# Substitution by substitution: a minibinder for a DUF5076 domain

The target was a DUF5076 domain-containing protein from Sphingomonadales, and the binder was a 63-residue minibinder. All structures and outcomes here were computed, not measured, with each effect judged by comparing predicted interfaces.

Target sequence: MSTPAHPGEISLEDGDVLIADAAEVARIWITNNGGASVWIAAHLLEDPTVFGYLMADTIRHAARAYAGTWAIGEDAALQAIVDGLGRQLREQFGAIETIQEGKLN

Starting design: MRSKILFIIKKKENGKTYKELFAIEYVLKNGKRFIAYILLKLEKDEEKGILRLQIRIFIKYLN

Folding the sequences together gives this model.
Amino acid sequence: MSTPAHPGEISLEDGDVLIADAAEVARIWITNNGGASVWIAAHLLEDPTVFGYLMADTIRHAARAYAGTWAIGEDAALQAIVDGLGRQLREQFGAIETIQEGKLN
Amino acid sequence: MRSKILFIIKKKENGKTYKELFAIEYVLKNGKRFIAYILLKLEKDEEKGILRLQIRIFIKYLN
């Protein structure tokens, strides 16, 4: 008995046939009340530098979505996203360095 | 490393959902080529005050 057609198959027909021939390597969910979930298939995209490039492109397009949703400038949305990313990374790296150095005490 | 935008499709569905699909071709220094499909979906539930952003990234190697 073959797998019957389901809404998932119908969704693929409504979506882009090109995606059906591709492998999903990342999925990110963000909510304003529940935080974030990240799933990454690192074995399908082995070079982390390329992942960084993909994230930069994704951030640029996210800025367009924010501008369309909240009626703010796309450049302002992009700057806010980049600023938030930079602050979080600096705080994370700074805390790590401080813990490592403090162990000598 | 080079990249080129192939196409962008934008669709606003149901007045509460916004979708964007981006296709970008990458050419890596080692000669590998792939297409990345980046799907952005933004949903707004005004009754619950919930905003959801979903990003899905797909890759198809060309060589």

The starting design had four strands. The fourth paired with the target's backbone from A23 to N32, while side chains from strands 2 and 3 lay against the target helix bearing V50, L54, D57 and H61. Binder F7, L21 and Y37 covered a hydrophobic patch at target L18 and I19, and binder R56 and K60 formed salt bridges with target E24 and D21.

Each round changed the reference, meaning the best design so far. Substitutions always refer to the binder.

Round 1. Q54R left predicted affinity about level, so the starting design remained the reference. Glutamine and arginine both packed against target W29 from strand 4, although binder R56 lost its packing on target R27. The added charge brought no evident benefit.

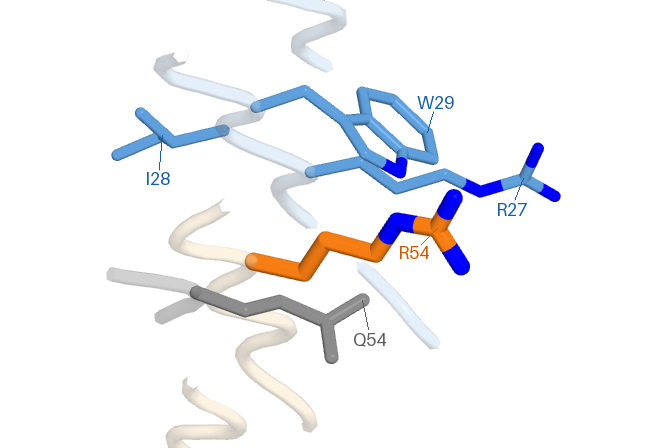
Q54R near target R27, I28 and W29, with the old side chain gray, the new one orange and target residues blue. Throughout, dashed lines are the polar contacts of just the one model drawn; the description keeps to bonds found in a majority of the models.

Round 2. The calculation was indifferent to F34L, which was not kept. On strand 3, phenylalanine had rested on target V50, whereas leucine only grazed it. That contact probably contributed little.

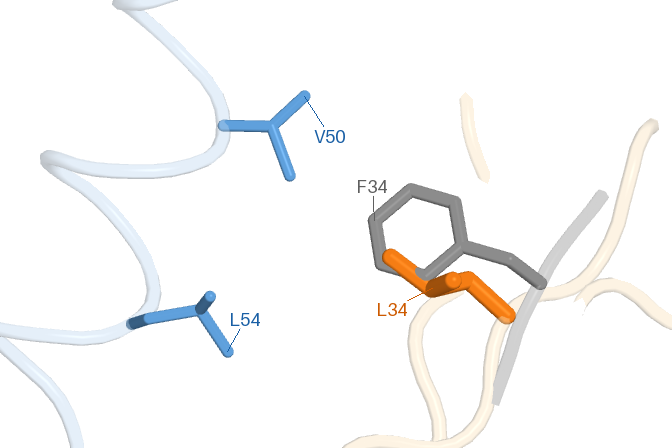
F34L beside target V50 and L54.

Round 3. With L53W, predicted affinity fell, and leucine stayed. Tryptophan preserved the strand 4 backbone bond to target I30 but stopped packing on that residue, instead reaching target A65 and Y66 and hydrogen bonding to the latter. Its large ring may have fitted poorly beside I30, at a cost the new contacts could not repay.

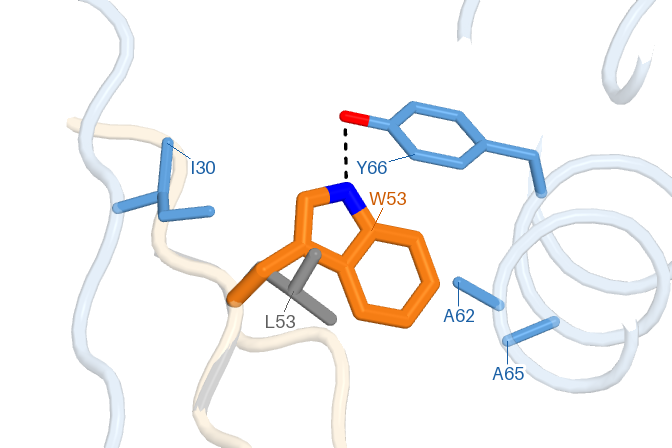
L53W among target I30, A62, A65 and Y66.

Round 4. F22A was favored by the calculation and became the reference. Alanine on strand 2 still touched target H61, and now binder I8 and E20 packed on that histidine too, with E20 adding a hydrogen bond. Binder R56 lost its packing on target E24. The phenyl ring had probably crowded H61, so removing it let neighboring side chains close in.

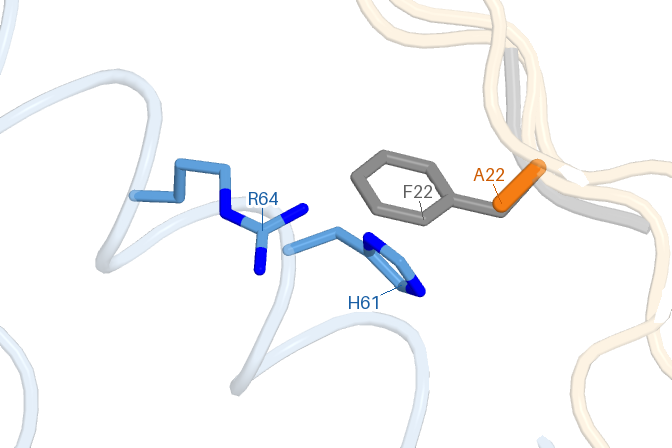
F22A near target H61 and R64.

Round 5. Predicted affinity fell with L28M/F34Y/K60F, and the set was dropped. Methionine on strand 2 added target Y53 to the existing V50 contact, and tyrosine held V50 as phenylalanine had. On strand 4, F60 still lay against target D21 and A22 but could not form lysine's salt bridge with D21. That loss is a plausible cause, though it was not isolated.

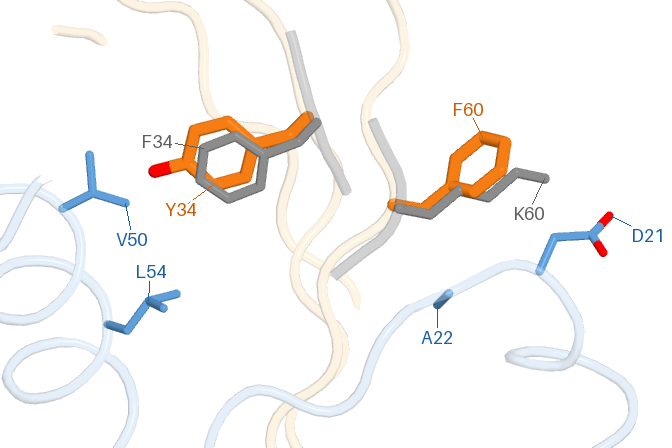
K60F and F34Y with target D21, A22, V50 and L54.

Round 6. K41P was disfavored by the calculation and discarded. Lysine had packed on target I10, while proline made no consistent contact. Binder K44 also lost its hold on target T69, and binder G49 its hydrogen bond to target N32. Proline lacks a backbone NH and suits strands poorly, so it may have distorted strand 3 and the following turn.

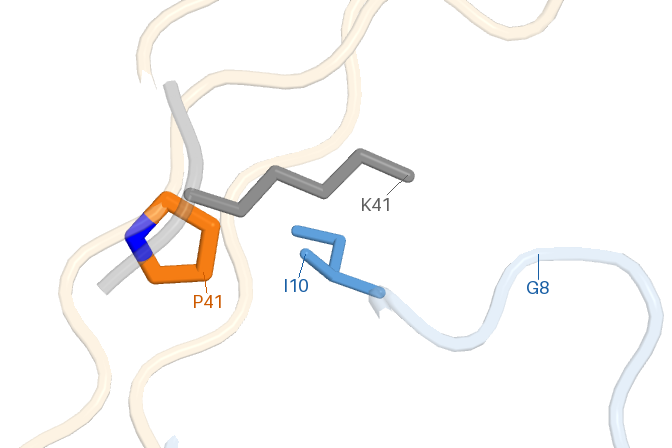
K41P near target G8 and I10.

Round 7. I38M/L40Y/I59W lowered predicted affinity, leaving the reference unchanged. On strand 3, M38 traded target D57 and T58 for L54, and Y40 lost leucine's contact with target A62. W59 on strand 4 reached further than isoleucine, adding target V50 and L54, but binder E20 and A22 no longer packed on target H61. Together, the larger side chains may have pushed the sheet away from the helix.

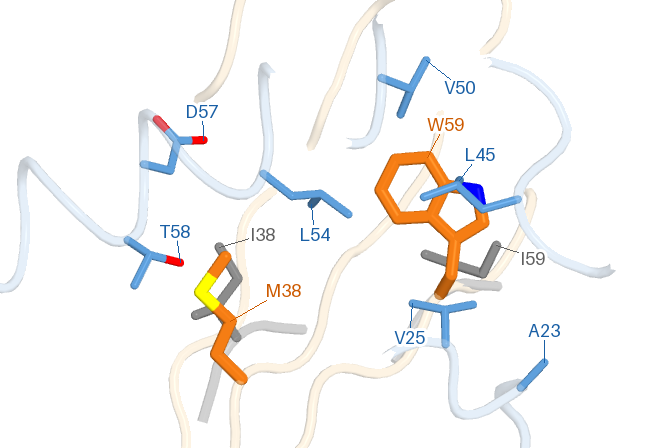
I59W and I38M with target A23, V25, L45, V50, L54, D57 and T58.

Round 8. Predicted affinity fell sharply with K10F/L51A/I57N, which was rejected. The variant could not be placed reliably on the target, so its contacts are unknown. In the reference, K10 on strand 1 had sat near the like-charged target R64. On strand 4, L51 had packed on target N32 and W70, and I57 on target V25 and A26. Shrinking one hydrophobic anchor and making another polar could have undermined the strand pairing, but the blame cannot be divided.

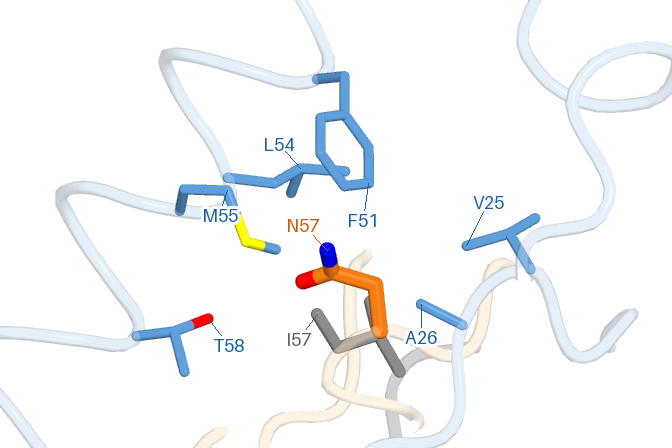
I57N, laid onto the earlier design's pose, with target V25, A26, F51, L54, M55 and T58.

Round 9. The calculation disfavored Y26W/L53F/K60F, and none was carried forward. W26 on strand 2 spread over target Y53, L54 and D57 but gave up tyrosine's hydrogen bond to D57. F53 kept target I30 and added A62, while F60 again lacked the salt bridge to target D21. Extra aromatic surface seemingly failed to make up for two lost polar interactions.

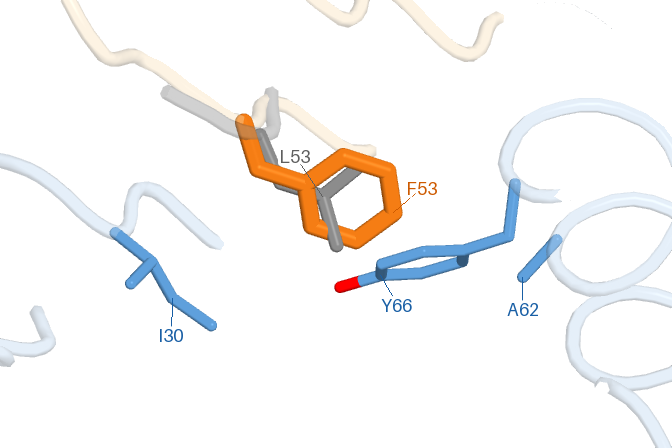
L53F beside target I30, A62 and Y66.

Round 10. K19I made no real difference to predicted affinity, and the reference stood. Lysine on strand 2 had only brushed target E13, whereas isoleucine packed on target L12. This hydrophobic contact with a target loop apparently counted for little.

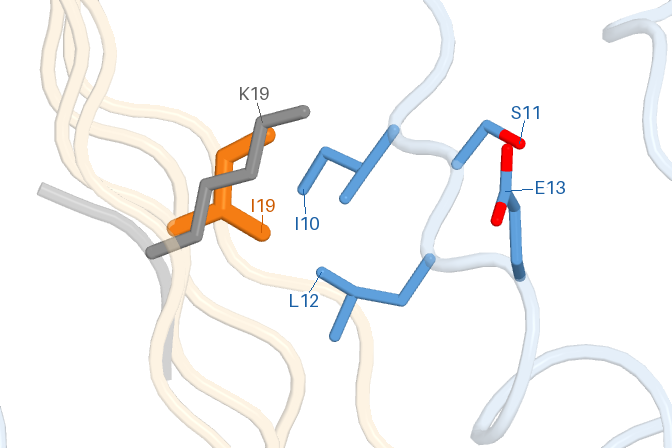
K19I alongside target I10, S11, L12 and E13.

Round 11. Under I8Q/L28V/I50S, predicted affinity fell, so the set was abandoned. Q8 on strand 1 exchanged packing on target H61 for a hydrogen bond to target R64, and the shorter V28 nearly lost target V50. Loop position 50 was marginal to the interface with either residue, but neighboring L51 lost its backbone pairing and packing with target N32. Fraying at that end of strand 4 may have contributed.

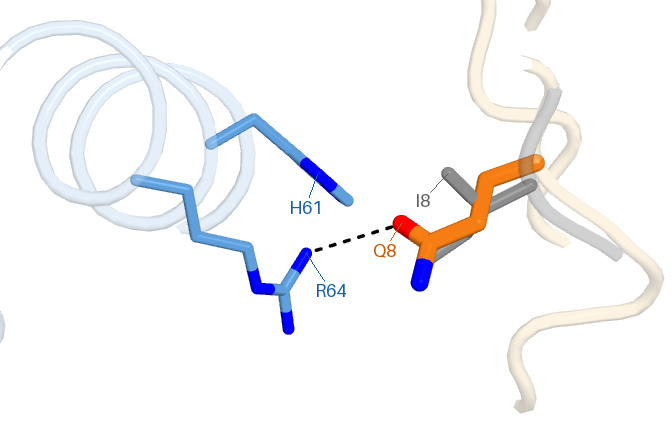
I8Q near target H61 and R64.

Round 12. G49S was neutral in the calculation and was not retained. Both residues hydrogen bonded to target N32 through the loop's backbone, an interaction that needs no particular side chain.

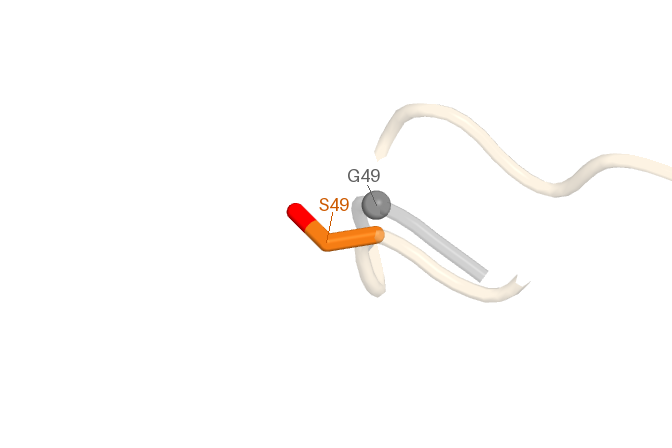
G49S, with no target residue close enough to be drawn.

Round 13. L51H/F58L/K60N, all on strand 4, was disfavored by the calculation and set aside. Histidine preserved leucine's contacts with target N32 and W70. L58 touched target A22 but lost phenylalanine's contact with target I19, and the neutral N60 lost target D21 altogether. Either loss could explain the fall.

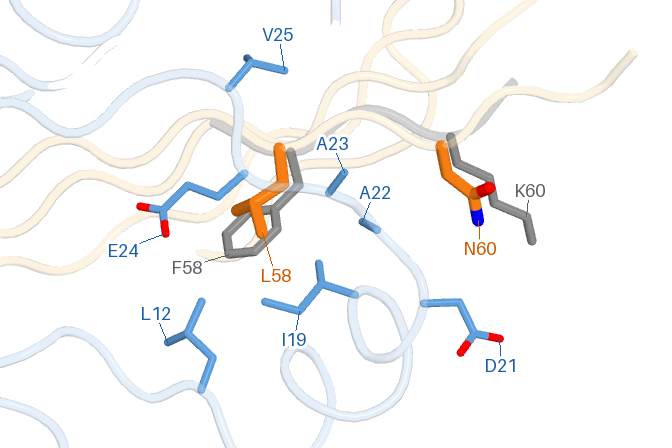
F58L and K60N with target L12, I19, D21, A22, A23, E24 and V25.

Round 14. Predicted affinity held about steady with M1L/I8L/L51M, and the reference did not change. At the N-terminus, L1 added target V50 to Y53, while L8 loosened the contact with target H61. M51 kept the backbone pairing with target N32 and packed on target Y66 and W70 instead of N32 and W70. These conservative swaps were either individually mild or offset one another.

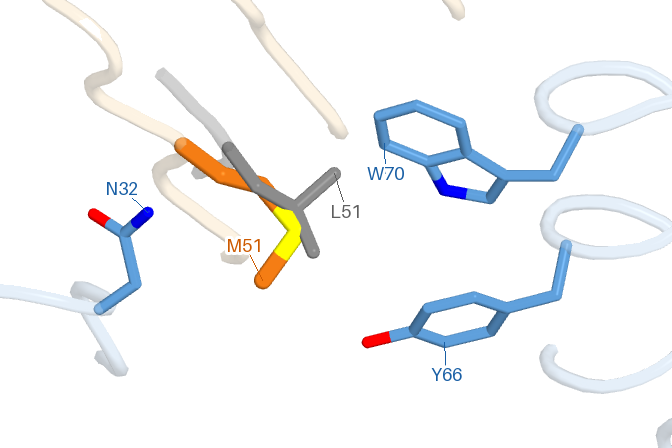
L51M beside target N32, Y66 and W70.

Round 15. Predicted affinity rose with L40I/L42M/I59V, which became the reference. On strand 3, I40 added target H61 to its A62 contact, and M42 kept target Y66 and T69 while releasing A65. V59 retained its backbone bond to target A23 and its packing on V25, but no longer reached L45. Binder Y18 gained target G68. Modest reshaping may have seated the sheet better, though no single substitution can be credited.

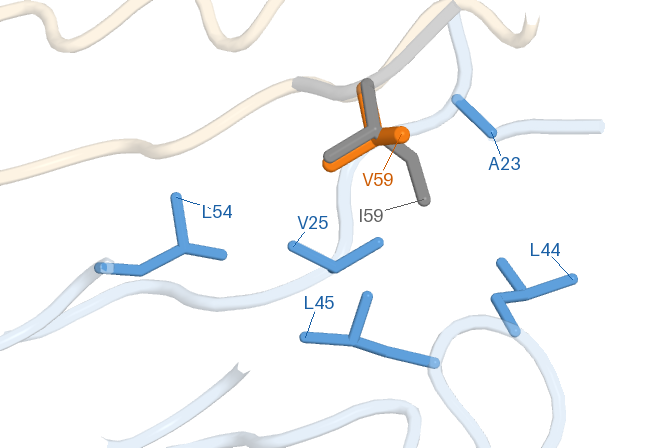
I59V among target A23, V25, L44, L45 and L54.

Round 16. I24V/L53A/I55V caused predicted affinity to fall and was not adopted. V24 on strand 2 scarcely reached target D57, on which isoleucine had packed. A53 kept its backbone bond but lost packing on target I30 and Y66, while V55 preserved isoleucine's contacts with target I28 and T58. Trimming these side chains probably left the interface underfilled.

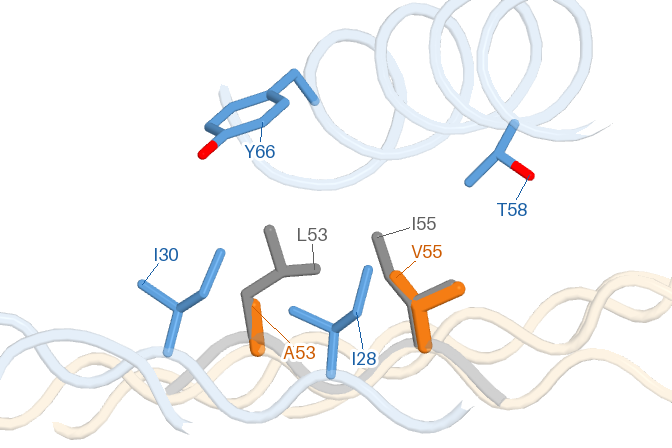
I55V and L53A with target I28, I30, T58 and Y66.

Round 17. The calculation favored F7Y/I8V/K19I, making it the new reference. On strand 1, Y7 packed on target L18 as phenylalanine had, and V8 drew back from target H61. I19 only skimmed target L12, which lysine had packed against in this reference. These local changes do not explain the gain. Elsewhere, binder Y18 gained target R64, and binder Q54 hydrogen bonded to the backbone of target G8, hinting at a small shift in fit.

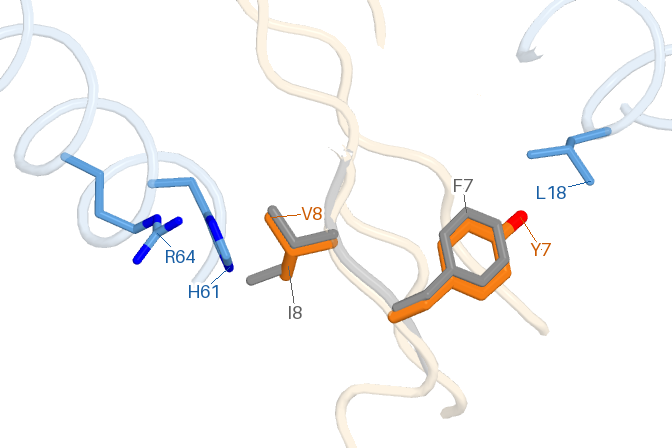
I8V and F7Y with target L18, H61 and R64.

The design from round 17 was the best overall, carrying F7Y/I8V/K19I/F22A/L40I/L42M/I59V. Its interface was modelled with confidence, and its predicted affinity was far above that of the starting design.

Final design: MRSKILYVIKKKENGKTYIELAAIEYVLKNGKRFIAYILIKMEKDEEKGILRLQIRIFVKYLN

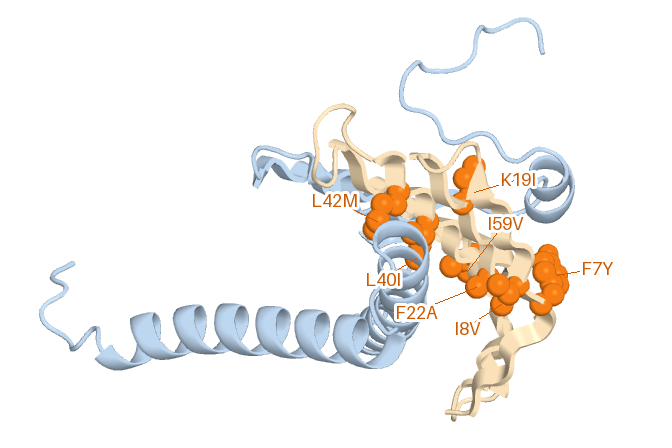
The final complex, with the target pale blue, the binder pale orange and side chains that differ from the start as orange spheres.

For this target, the predictions favor a binder strand paired with target A23 to N32, with medium-sized hydrophobic side chains at binder positions 51, 53, 55, 57 and 59. Leucine suited position 53, where tryptophan alone was disfavored. Across the target helix, they favor a small residue at binder position 22, leaving room for E20 to engage target H61 and R64, and aliphatic or methionine side chains at 24, 38, 40 and 42. Aromatics at binder positions 7, 37 and 58 covered target L18 and I19.

The favored designs also kept binder Y26 hydrogen bonded to target D57, and R56 and K60 paired with target E24 and D21. Every variant lacking K60 was disfavored, though always alongside other substitutions. The predictions argue against proline at binder position 41 and, less directly, against adding bulky rings between sheet and helix or making the hydrophobic anchors of strand 4 very small or polar.